The target is a cyanobacterial protein annotated as containing a putative restriction endonuclease domain.

Target sequence: MVEAVSQLMTLEEFWDWYPDGYGRYELRNGVPIEMQPTGTHGQVGGFLSAELVVEIKRLQLPYIIPLEALIKPINTDKSAYNPDVTVLDQTALEDEPFWKKRSTITFGKSIRVAIEVVSTNWRDDYGHKLMDYEALGIPEYWIVDYLGLGGRRYIGSPKQPTFSVYQLVDGEYQGQQFRGSDRVISPTFPELNLTAEQVFAAGM

Its binding site is made mostly of loops, with helices alongside. The binder is a nanobody, and each chain is numbered sequentially rather than by an antibody scheme.

Starting nanobody: QVQLVESGGGLVQAGGSLRLSCAASGFTSSILLMAWYRQAPGKEREWVAAIEVKEGDTKYADSVKGRFTISRDNAKNTVYLQMNSLKPEDTAVYYCYVISAGHYWGQGTQVTVSA

Here is the predicted structure of the unmutated complex.
């Protein structure tokens, strides 16, 4: 017979629970989820981080890319997301009450871009994360579907590798998709000279 | 029903003191942060002081350091702002702000500092 279900975890409990030196985790509706990326998934995230750091330094932008950042959704203390790559506005971090001790961002203005590299759990990236990042007011959200795993509703038919950039316009995300030799267009990085296929090739 | 009730505002001469209070009620989730913001006429709302509830860490805007003190009493869910050595430029509506499951604002209390 089913025993009583364990009590769901709050963000404060997740902070205290988070293991030193062990993997990366997200909190999703009270349940801690271990992030278990493959090596090729990590190569795509790593490639993007490197390209963006070069661009940040070249243009002397006040942005940083930390190894890890948790993002609290605006209306719950039962979730905290951990995007594969997060571009932060360094000048806004002074106002972040939980950044120094908890690596947690609570204001969308502190984030320039949140980036997810798609895995088998693609429904989260195209679904509730998109809605929660939109509600938090994050200016840009990138979904890097380097294997074309996303549902046909989101990336089309036939499926193919797809780089989606969502830009916040009047409080709502508007998406644009890039494939093959398309140059990725990002308002945050307007001079970025990178094609979708270059990004996807990093995971091959 | 979440409520944030500010009190303690008023008219005071430069150099004087005021103590603002904000009583928070109706929260079903833990309060993570309590803070004060202010907004002068024609200006954007600006952060003044904050206290992280669990560990008690405080932080202040440069313009108020050494003059203002944020505190929370042991009964919890009430935050204070002790404002000393007040200047005319401190004149503003002061808002209580709380982070819990969501982000919540009080209605504000007027502070007016006369020359």
């Amino acid at each position: 017979m089913v025993e009583a279900v364990s009590q769901l975890m709050t963000l404060e409990e997740f902070w205290d629970w988070y293991p030193d030196g062990y993997g990366r985790y997200e909190l999703r509706n009270g349940v801690p989820i271990e992030m278990q990326p493959t090596g090729t998934h990590g190569q795509v995230g790593g490639f993007l981080s490197a390209e963006l750091v070069v661009e940040i330094k070249r243009l002397q932008l006040p942005y940083i890319i930390p190894l890890e950042a948790l993002i609290k959704p605006i209306n719950t203390d039962k979730s905290a997301y951990n995007p594969d790559v997060t571009v932060l506005d360094q000048t806004a971090l002074e106002d972040e009450p939980f950044w120094k001790k908890r690596s947690t961002i609570t204001f969308g203005k502190s984030i320039r871009v949140a980036i997810e590299v798609v895995s088998t759990n693609w429904r989260d990236d195209y679904g509730h994360k998109l809605m929660d990042y939109e509600a938090l007011g994050i200016p840009e959200y990138w979904i890097v579907d380097y294997l074309g795993l996303g549902g046909r509703r989101y990336i089309g038919s036939p499926k193919q590798p797809t780089f989606s950039v969502y830009q916040l316009v009047d409080g709502e995300y508007q998406g644009q998709q890039f494939r093959g030799s398309d140059r990725v267009i990002s308002p945050t990085f307007p001079e970025l000279n990178l094609t979708a296929e270059q990004v996807f090739a990093a995971g091959m | 029903q979440v409520q944030l009730v500010e009190s303690g505002g008023g008219l005071v001469q430069a150099g004087g003191s005021l103590r603002l209070s904000c009583a928070a009620s109706g929260f079903t989730s833990s309060i993570l942060l309590m803070a004060w913001y202010r907004q002068a006429p024609g200006k954007e709302r600006e952060w003044v002081a904050a206290i992280e509830v669990k560990e008690g860490d405080t932080k202040y805007a440069d313009s108020v350091k050494g003059r203002f003190t944020i505190s929370r009493d042991n009964a919890k869910n009430t935050v204070y702002l002790q404002m000393n050595s007040l200047k005319p430029e401190d004149t503003a509506v002061y808002y209580c702000y709380v982070i819990s499951a969501g982000h919540y604002w009080g209605q504000g209390t007027q502070v007016t500092v006369s020359a």

On the target, the site takes in a polar loop from Lys72 to Asp77, the nonpolar side chains of Pro97, Phe98 and Phe107, acidic Glu12 and Asp16, and basic Lys101 and Arg102. All structures here are computed, and every statement about binding rests on a prediction rather than a measurement. Each variant is compared with the template, the best design so far, and all mutations are in the binder.

The first variant changes tyrosine 97 to arginine and alanine 101 to glycine, both in CDR3. Binder Tyr97 rests against target Phe107, while Ala101 touches target Thr76 and hydrogen bonds through its backbone to Lys72 and Thr76. Predicted affinity decreases sharply. The model cannot place this nanobody with confidence, so there are no new contacts to read. Putting a charge beside a phenyl ring and loosening the loop could each contribute.

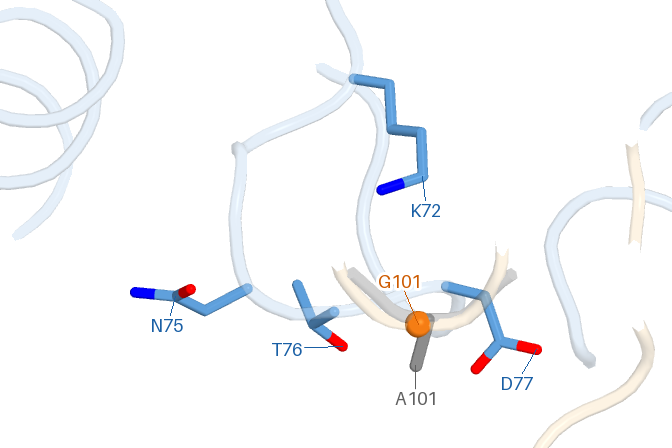
Alanine 101 to glycine near target Lys72, Asn75, Thr76 and Asp77, with the old side chain in gray, the new residue in orange and the target in blue. In every panel, a dashed line is a polar contact in that particular model; the discussion ignores those that don't recur across predictions.

Next, alanine 101 goes to lysine alone, at the same spot against the target's polar loop. The change is computed to be unfavorable. The lysine keeps the backbone hydrogen bonds and lies against target Asn75 as well as Thr76. It forms no salt bridge with Asp77, and its positive charge may be poorly placed so near target Lys72.

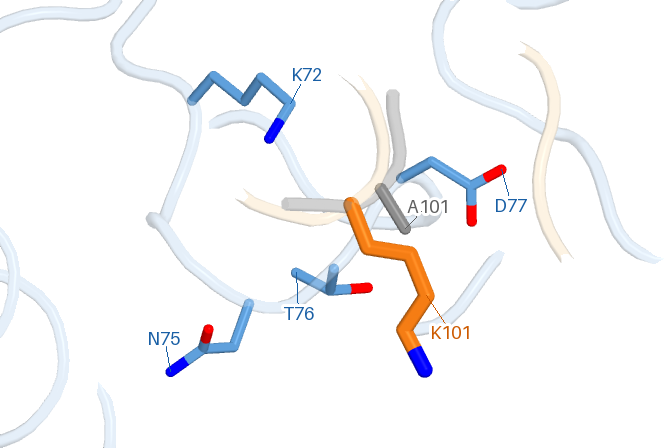
Alanine 101 to lysine, with target Lys72, Asn75, Thr76 and Asp77.

Serine 30 to threonine, in CDR1, is paired with alanine 101 to valine. The serine only grazes target Glu12, and the alanine sits on Thr76. The modelled interface deteriorates badly. Binder Thr30 brushes target Glu12 and Asp77, and Val101 keeps the backbone bonds while contacting Asn75, Thr76 and Asp77. A branched, nonpolar group may suit this polar loop poorly, though the two mutations cannot be separated.

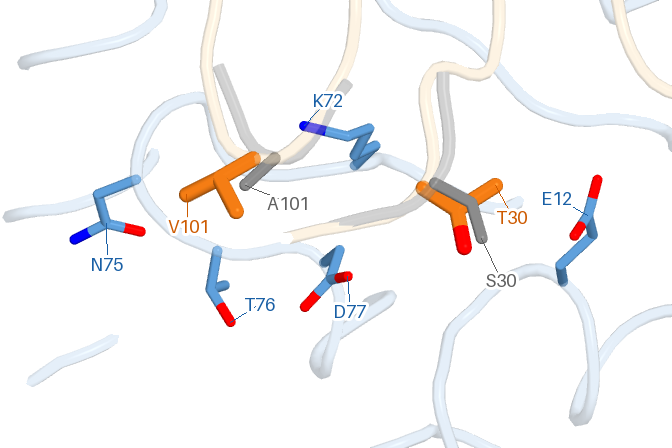
Serine 30 to threonine and alanine 101 to valine, with target Glu12, Lys72 and Asn75 to Asp77.

Another variant combines aspartate 57 to phenylalanine with alanine 101 to methionine. Asp57, in CDR2, forms a salt bridge with target Lys101, and Ala101 again starts from its backbone bonds to the polar loop. Predicted affinity decreases. The phenylalanine merely leans on the lysine, and binder Glu55 loses its bridge to that residue too. The methionine spreads over target Asn75 to Asp77, but this probably does not repay the lost charge pairing.

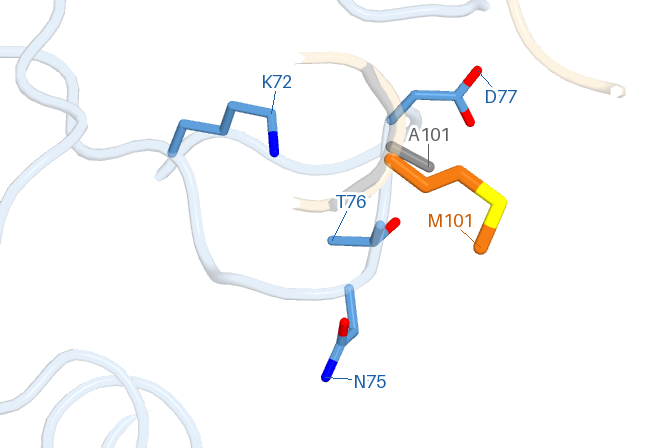
Alanine 101 to methionine, with target Lys72, Asn75, Thr76 and Asp77.

Histidine 103 to tyrosine alters a CDR3 residue that lies against target Ile74, Thr106 and Phe107. It is computed to be strongly unfavorable. The tyrosine hydrogen bonds to the backbone of target Lys72 and Thr106 and reaches Leu136, but leaves Phe107. Losing that aromatic neighbor may matter, yet the otherwise richer contacts do not explain so large a drop.

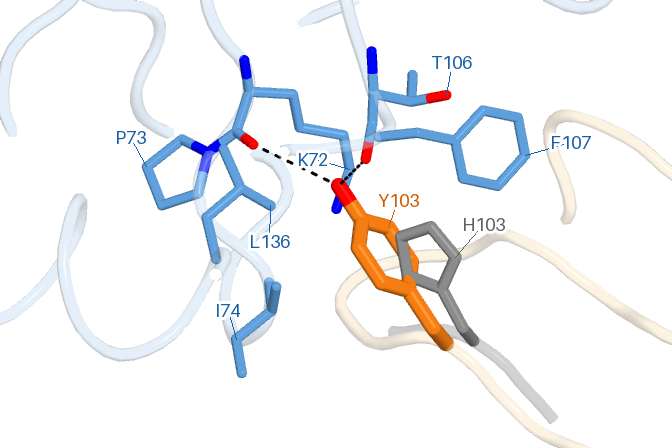
Histidine 103 to tyrosine, with target Lys72, Pro73, Ile74, Thr106, Phe107 and Leu136.

The same site over target Ile74, Thr106 and Phe107 is then tested with histidine 103 to aspartate. The modelled interface deteriorates. The aspartate makes no lasting contact with the target, presumably because a short, charged side chain cannot stand in for a ring on this largely nonpolar patch.

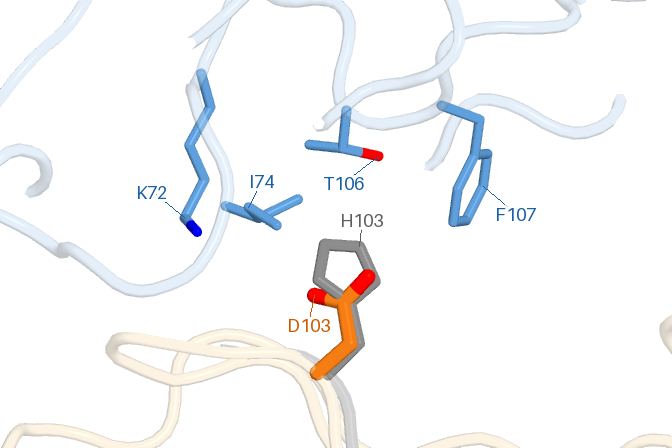
Histidine 103 to aspartate, with target Lys72, Ile74, Thr106 and Phe107.

Glycine 102 to asparagine adds a side chain where CDR3 only skims target Lys72, Ile74 and Asn75. Predicted affinity increases, and this variant becomes the template. The asparagine rests on target Asn75 and hydrogen bonds to both its side chain and its backbone, a natural pairing of amides that likely accounts for the gain. Binder Ser29 and Ser30 also engage target Asp77, although Ala101 gives up its backbone bond to Thr76 and His103 slips off Ile74.

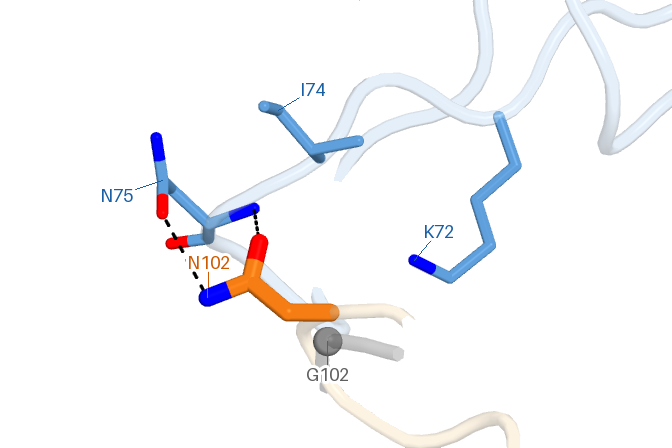
Glycine 102 to asparagine, with target Lys72, Ile74 and Asn75.

Lysine 59 to arginine comes together with serine 100 to glutamate. The lysine hydrogen bonds to the backbone of target Glu94, and the serine's backbone bonds to Lys72. This pair is computed to be unfavorable. Both new residues repeat the old contacts and add none, while hydrogen bonds from binder Ser30 to target Asp77 and from binder His103 to target Thr106 disappear. The cost may therefore be indirect.

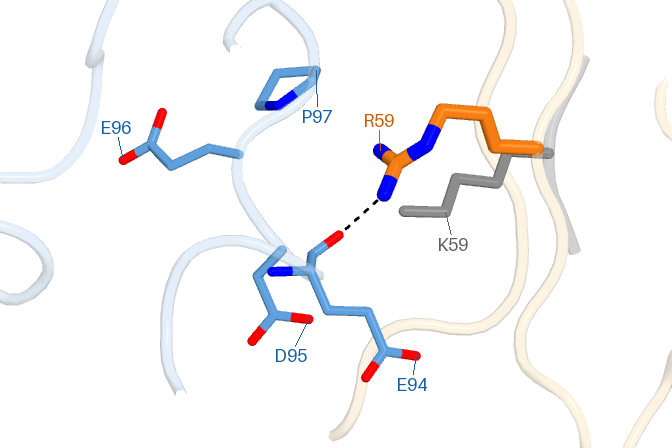
Lysine 59 to arginine, with target Glu94, Asp95, Glu96 and Pro97.

In the current template, binder Ala101 touches target Asn75 and Thr76 and makes backbone bonds to Lys72 and Asn75. With alanine 101 to glutamate, predicted affinity is essentially unchanged, and the template stays. The glutamate restores the backbone bond to Thr76 and reaches Asp77, while binder Ser29 replaces Ser30 in bonding to Asp77. Small gains and losses seem to cancel, and an acid is evidently tolerated here.

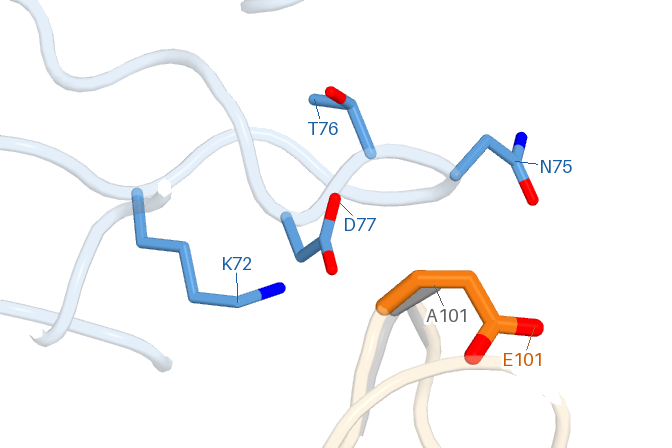
Alanine 101 to glutamate, with target Lys72, Asn75, Thr76 and Asp77.

Serine 100 to lysine changes a residue whose backbone bonds to target Lys72. Predicted affinity decreases steeply. No reliable binding arrangement emerges, so the cause is uncertain. The long, positive side chain might crowd the loop or repel Lys72.

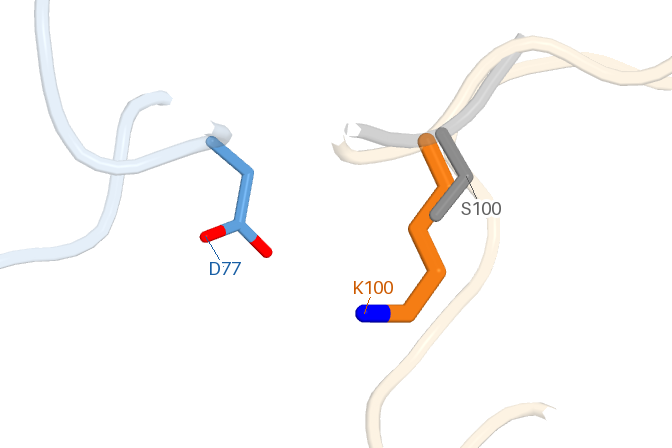
Serine 100 to lysine, with target Asp77.

The following variant carries lysine 54 to serine and asparagine 102 to tyrosine. Binder Lys54 touches target Glu12 and forms a salt bridge with Asp16, and Asn102 hydrogen bonds to target Asn75. The combination is computed to be highly unfavorable. Again the model finds no convincing placement. Polar anchors in both CDR2 and CDR3 are replaced, and either loss could be responsible.

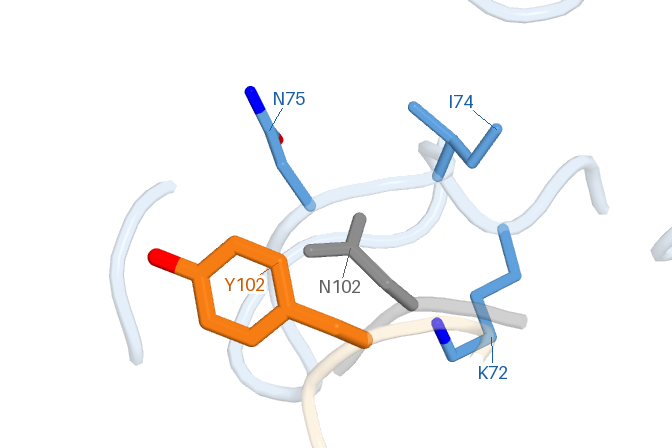
Asparagine 102 to tyrosine, with target Lys72, Ile74 and Asn75.

Glutamate 55 to aspartate is tried with isoleucine 99 to methionine. The glutamate bridges to target Lys101 and Arg102, while the isoleucine makes only glancing contact with Pro97, Phe98 and Thr106. The modelled interface improves, and both mutations enter the template. The methionine settles onto all of those neighbors, and the aspartate retains only the bridge to Lys101, which binder Glu52 now joins. A longer, flexible side chain filling a nonpolar gap is a plausible explanation, though neither mutation is tested alone.

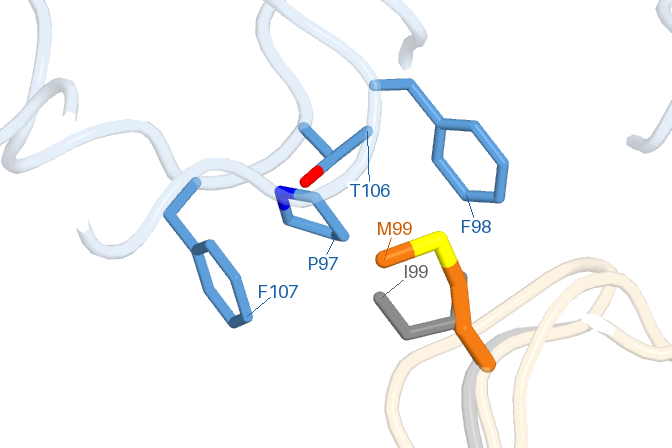
Isoleucine 99 to methionine, with target Pro97, Phe98, Thr106 and Phe107.

Serine 29 to aspartate accompanies glutamate 52 to leucine. The serine lies against target Asp77, and the glutamate touches Phe98 and pairs with Lys101. Predicted affinity decreases. Binder Asp29 now faces a like charge in Asp77, and Leu52 keeps only the Phe98 contact. Binder Asp55 also loses its bridge to Lys101, so poorer electrostatics at both sites is the likely cause.

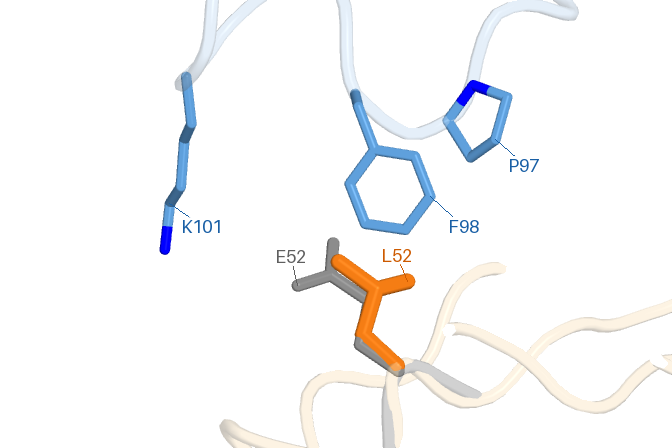
Glutamate 52 to leucine, with target Pro97, Phe98 and Lys101.

Tyrosine 97 to isoleucine replaces the ring that meets target Phe107. On its own, this is computed to be unfavorable. The isoleucine holds no stable contact, binder Met99 pulls away from target Phe98 and Thr106, and His103 loses its bond to Thr106. The tyrosine appears to support its CDR3 neighbors as well as touching the target.

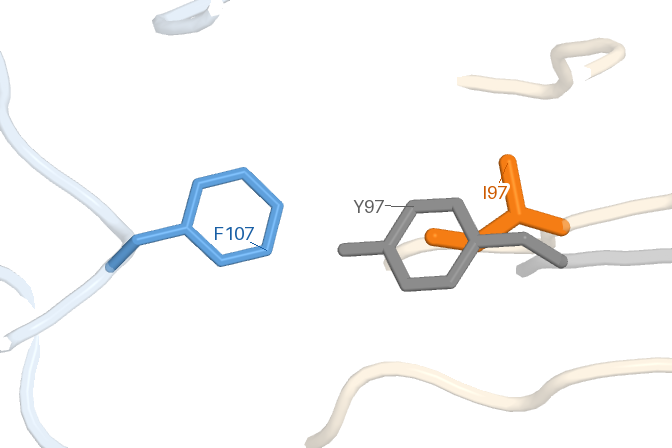
Tyrosine 97 to isoleucine, with target Phe107.

Leucine 32 to valine and asparagine 102 to serine each shorten a side chain. The leucine, in CDR1, contacts target Glu12, Lys72 and Phe98, and the asparagine lies on Asn75 and bonds to it. The modelled interface deteriorates markedly. The valine trades Lys72 for Trp15, and the serine keeps the hydrogen bonds without the close packing. Binder Ser100 loses its bond to target Lys72, while framework residues Tyr37 and Trp47 reach target Asp95, suggesting that the nanobody shifts into a poorer fit.

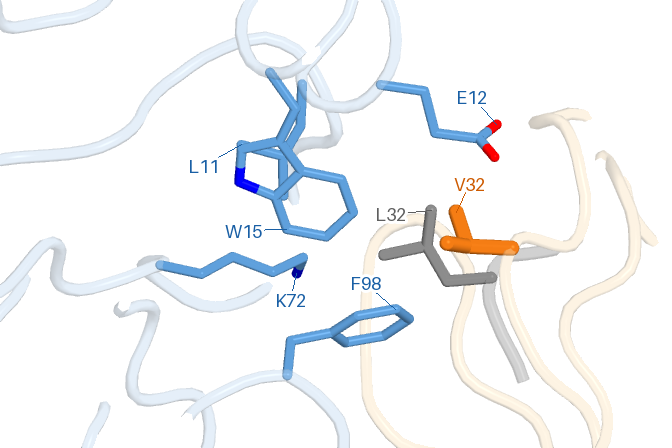
Leucine 32 to valine, with target Leu11, Glu12, Trp15, Lys72 and Phe98.

Glutamate 52 to tryptophan is combined with alanine 101 to aspartate. The glutamate contacts target Phe98 and bridges to Lys101, and the alanine sits against Asn75 and Thr76 with backbone bonds to Lys72 and Asn75. Predicted affinity increases, making this the new template. The tryptophan covers target Pro97, Phe98 and Lys101 and hydrogen bonds to the Pro97 backbone, as a broad ring with an NH group can. The aspartate regains the backbone bond to Thr76, while binder Asn102 loosens on Asn75 and picks up Ile74. Since glutamate at 101 is neutral, the tryptophan may contribute more, but this is not isolated.

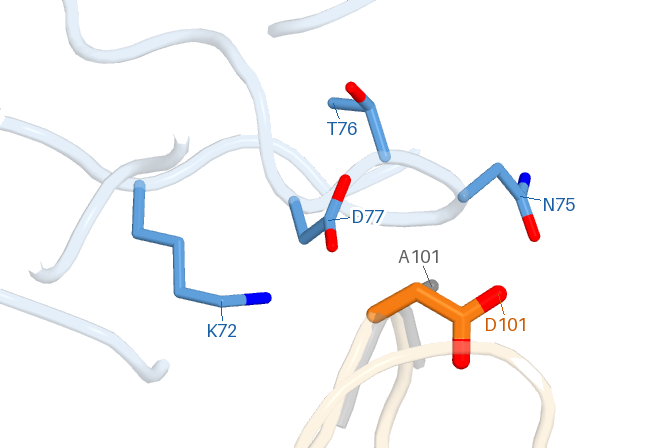
Alanine 101 to aspartate, with target Lys72, Asn75, Thr76 and Asp77.

Tyrosine 97 to serine swaps the ring against target Phe107 for a small hydroxyl side chain. Predicted affinity decreases. The serine has no persistent partner, and binder Asn102 and His103 let go of target Ile74 and Thr106, respectively. As with isoleucine, the effect seems to spread along CDR3.

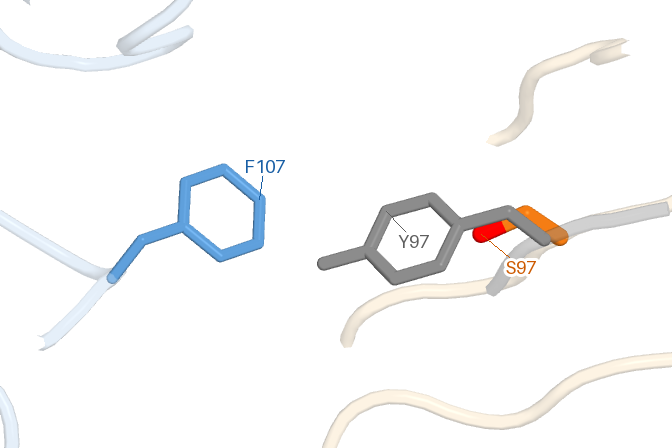
Tyrosine 97 to serine, with target Phe107.

Tyrosine 97 to leucine is joined by serine 100 to threonine, at residues that contact target Phe107 and Lys72, respectively. The modelled interface deteriorates. The leucine still reaches Phe107 and the threonine keeps the backbone bond, but binder Met99, Asn102 and His103 each lose some packing. Touching Phe107 may not be enough without the tyrosine's shape, although the threonine could share the cost.

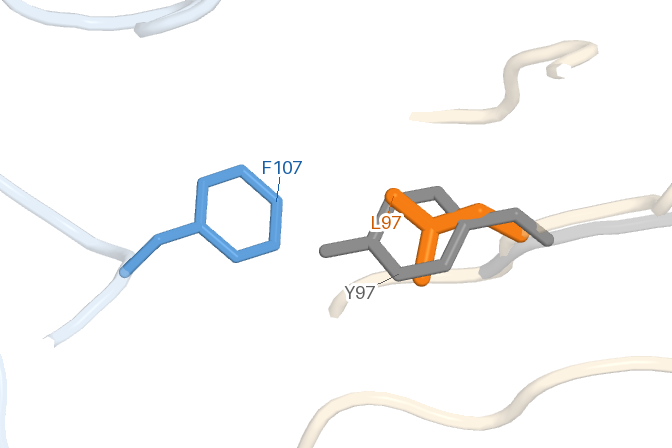
Tyrosine 97 to leucine, with target Phe107.

The best design overall is the template carrying glutamate 52 to tryptophan, glutamate 55 to aspartate, isoleucine 99 to methionine, alanine 101 to aspartate and glycine 102 to asparagine. Its interface is modelled with confidence, and its predicted affinity is far above that of the starting nanobody.

Final sequence: QVQLVESGGGLVQAGGSLRLSCAASGFTSSILLMAWYRQAPGKEREWVAAIWVKDGDTKYADSVKGRFTISRDNAKNTVYLQMNSLKPEDTAVYYCYVMSDNHYWGQGTQVTVSA

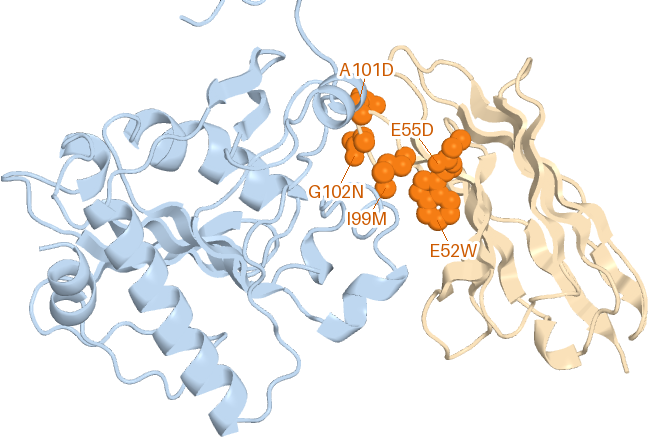
The final complex, with the target in pale blue, the binder in pale orange and side chains that differ from the start as orange spheres.

For this target, the predictions favor a well-covered nonpolar patch bordered by matched polar groups. Binder Leu32, Leu33, Trp52 and Met99 gather around target Pro97 and Phe98, where large nonpolar side chains fit. Binder Tyr97 and His103 meet target Phe107, and every variant replacing either is computed to be unfavorable.

Along the target's polar loop, the predictions favor backbone hydrogen bonds from binder positions 100 and 101, with serine at 100, alanine or an acid at 101, and asparagine at 102 facing target Asn75. At the edges, the preferred design keeps binder Asp55 and Asp57 against target Lys101, binder Lys54 against target Asp16, binder Lys59 bonded to the backbone of target Glu94, and neutral binder Ser29 beside target Asp77.

The predictions argue against lysine at 100 or 101 and against losing the ring at 97. With less certainty, because the mutations come in pairs, they also disfavor nonpolar bulk at 101, an acid at 29, shorter side chains at 32 and 102, and removing the charges at 54 and 57. Extra contacts alone, as tyrosine at 103 shows, do not ensure higher predicted affinity.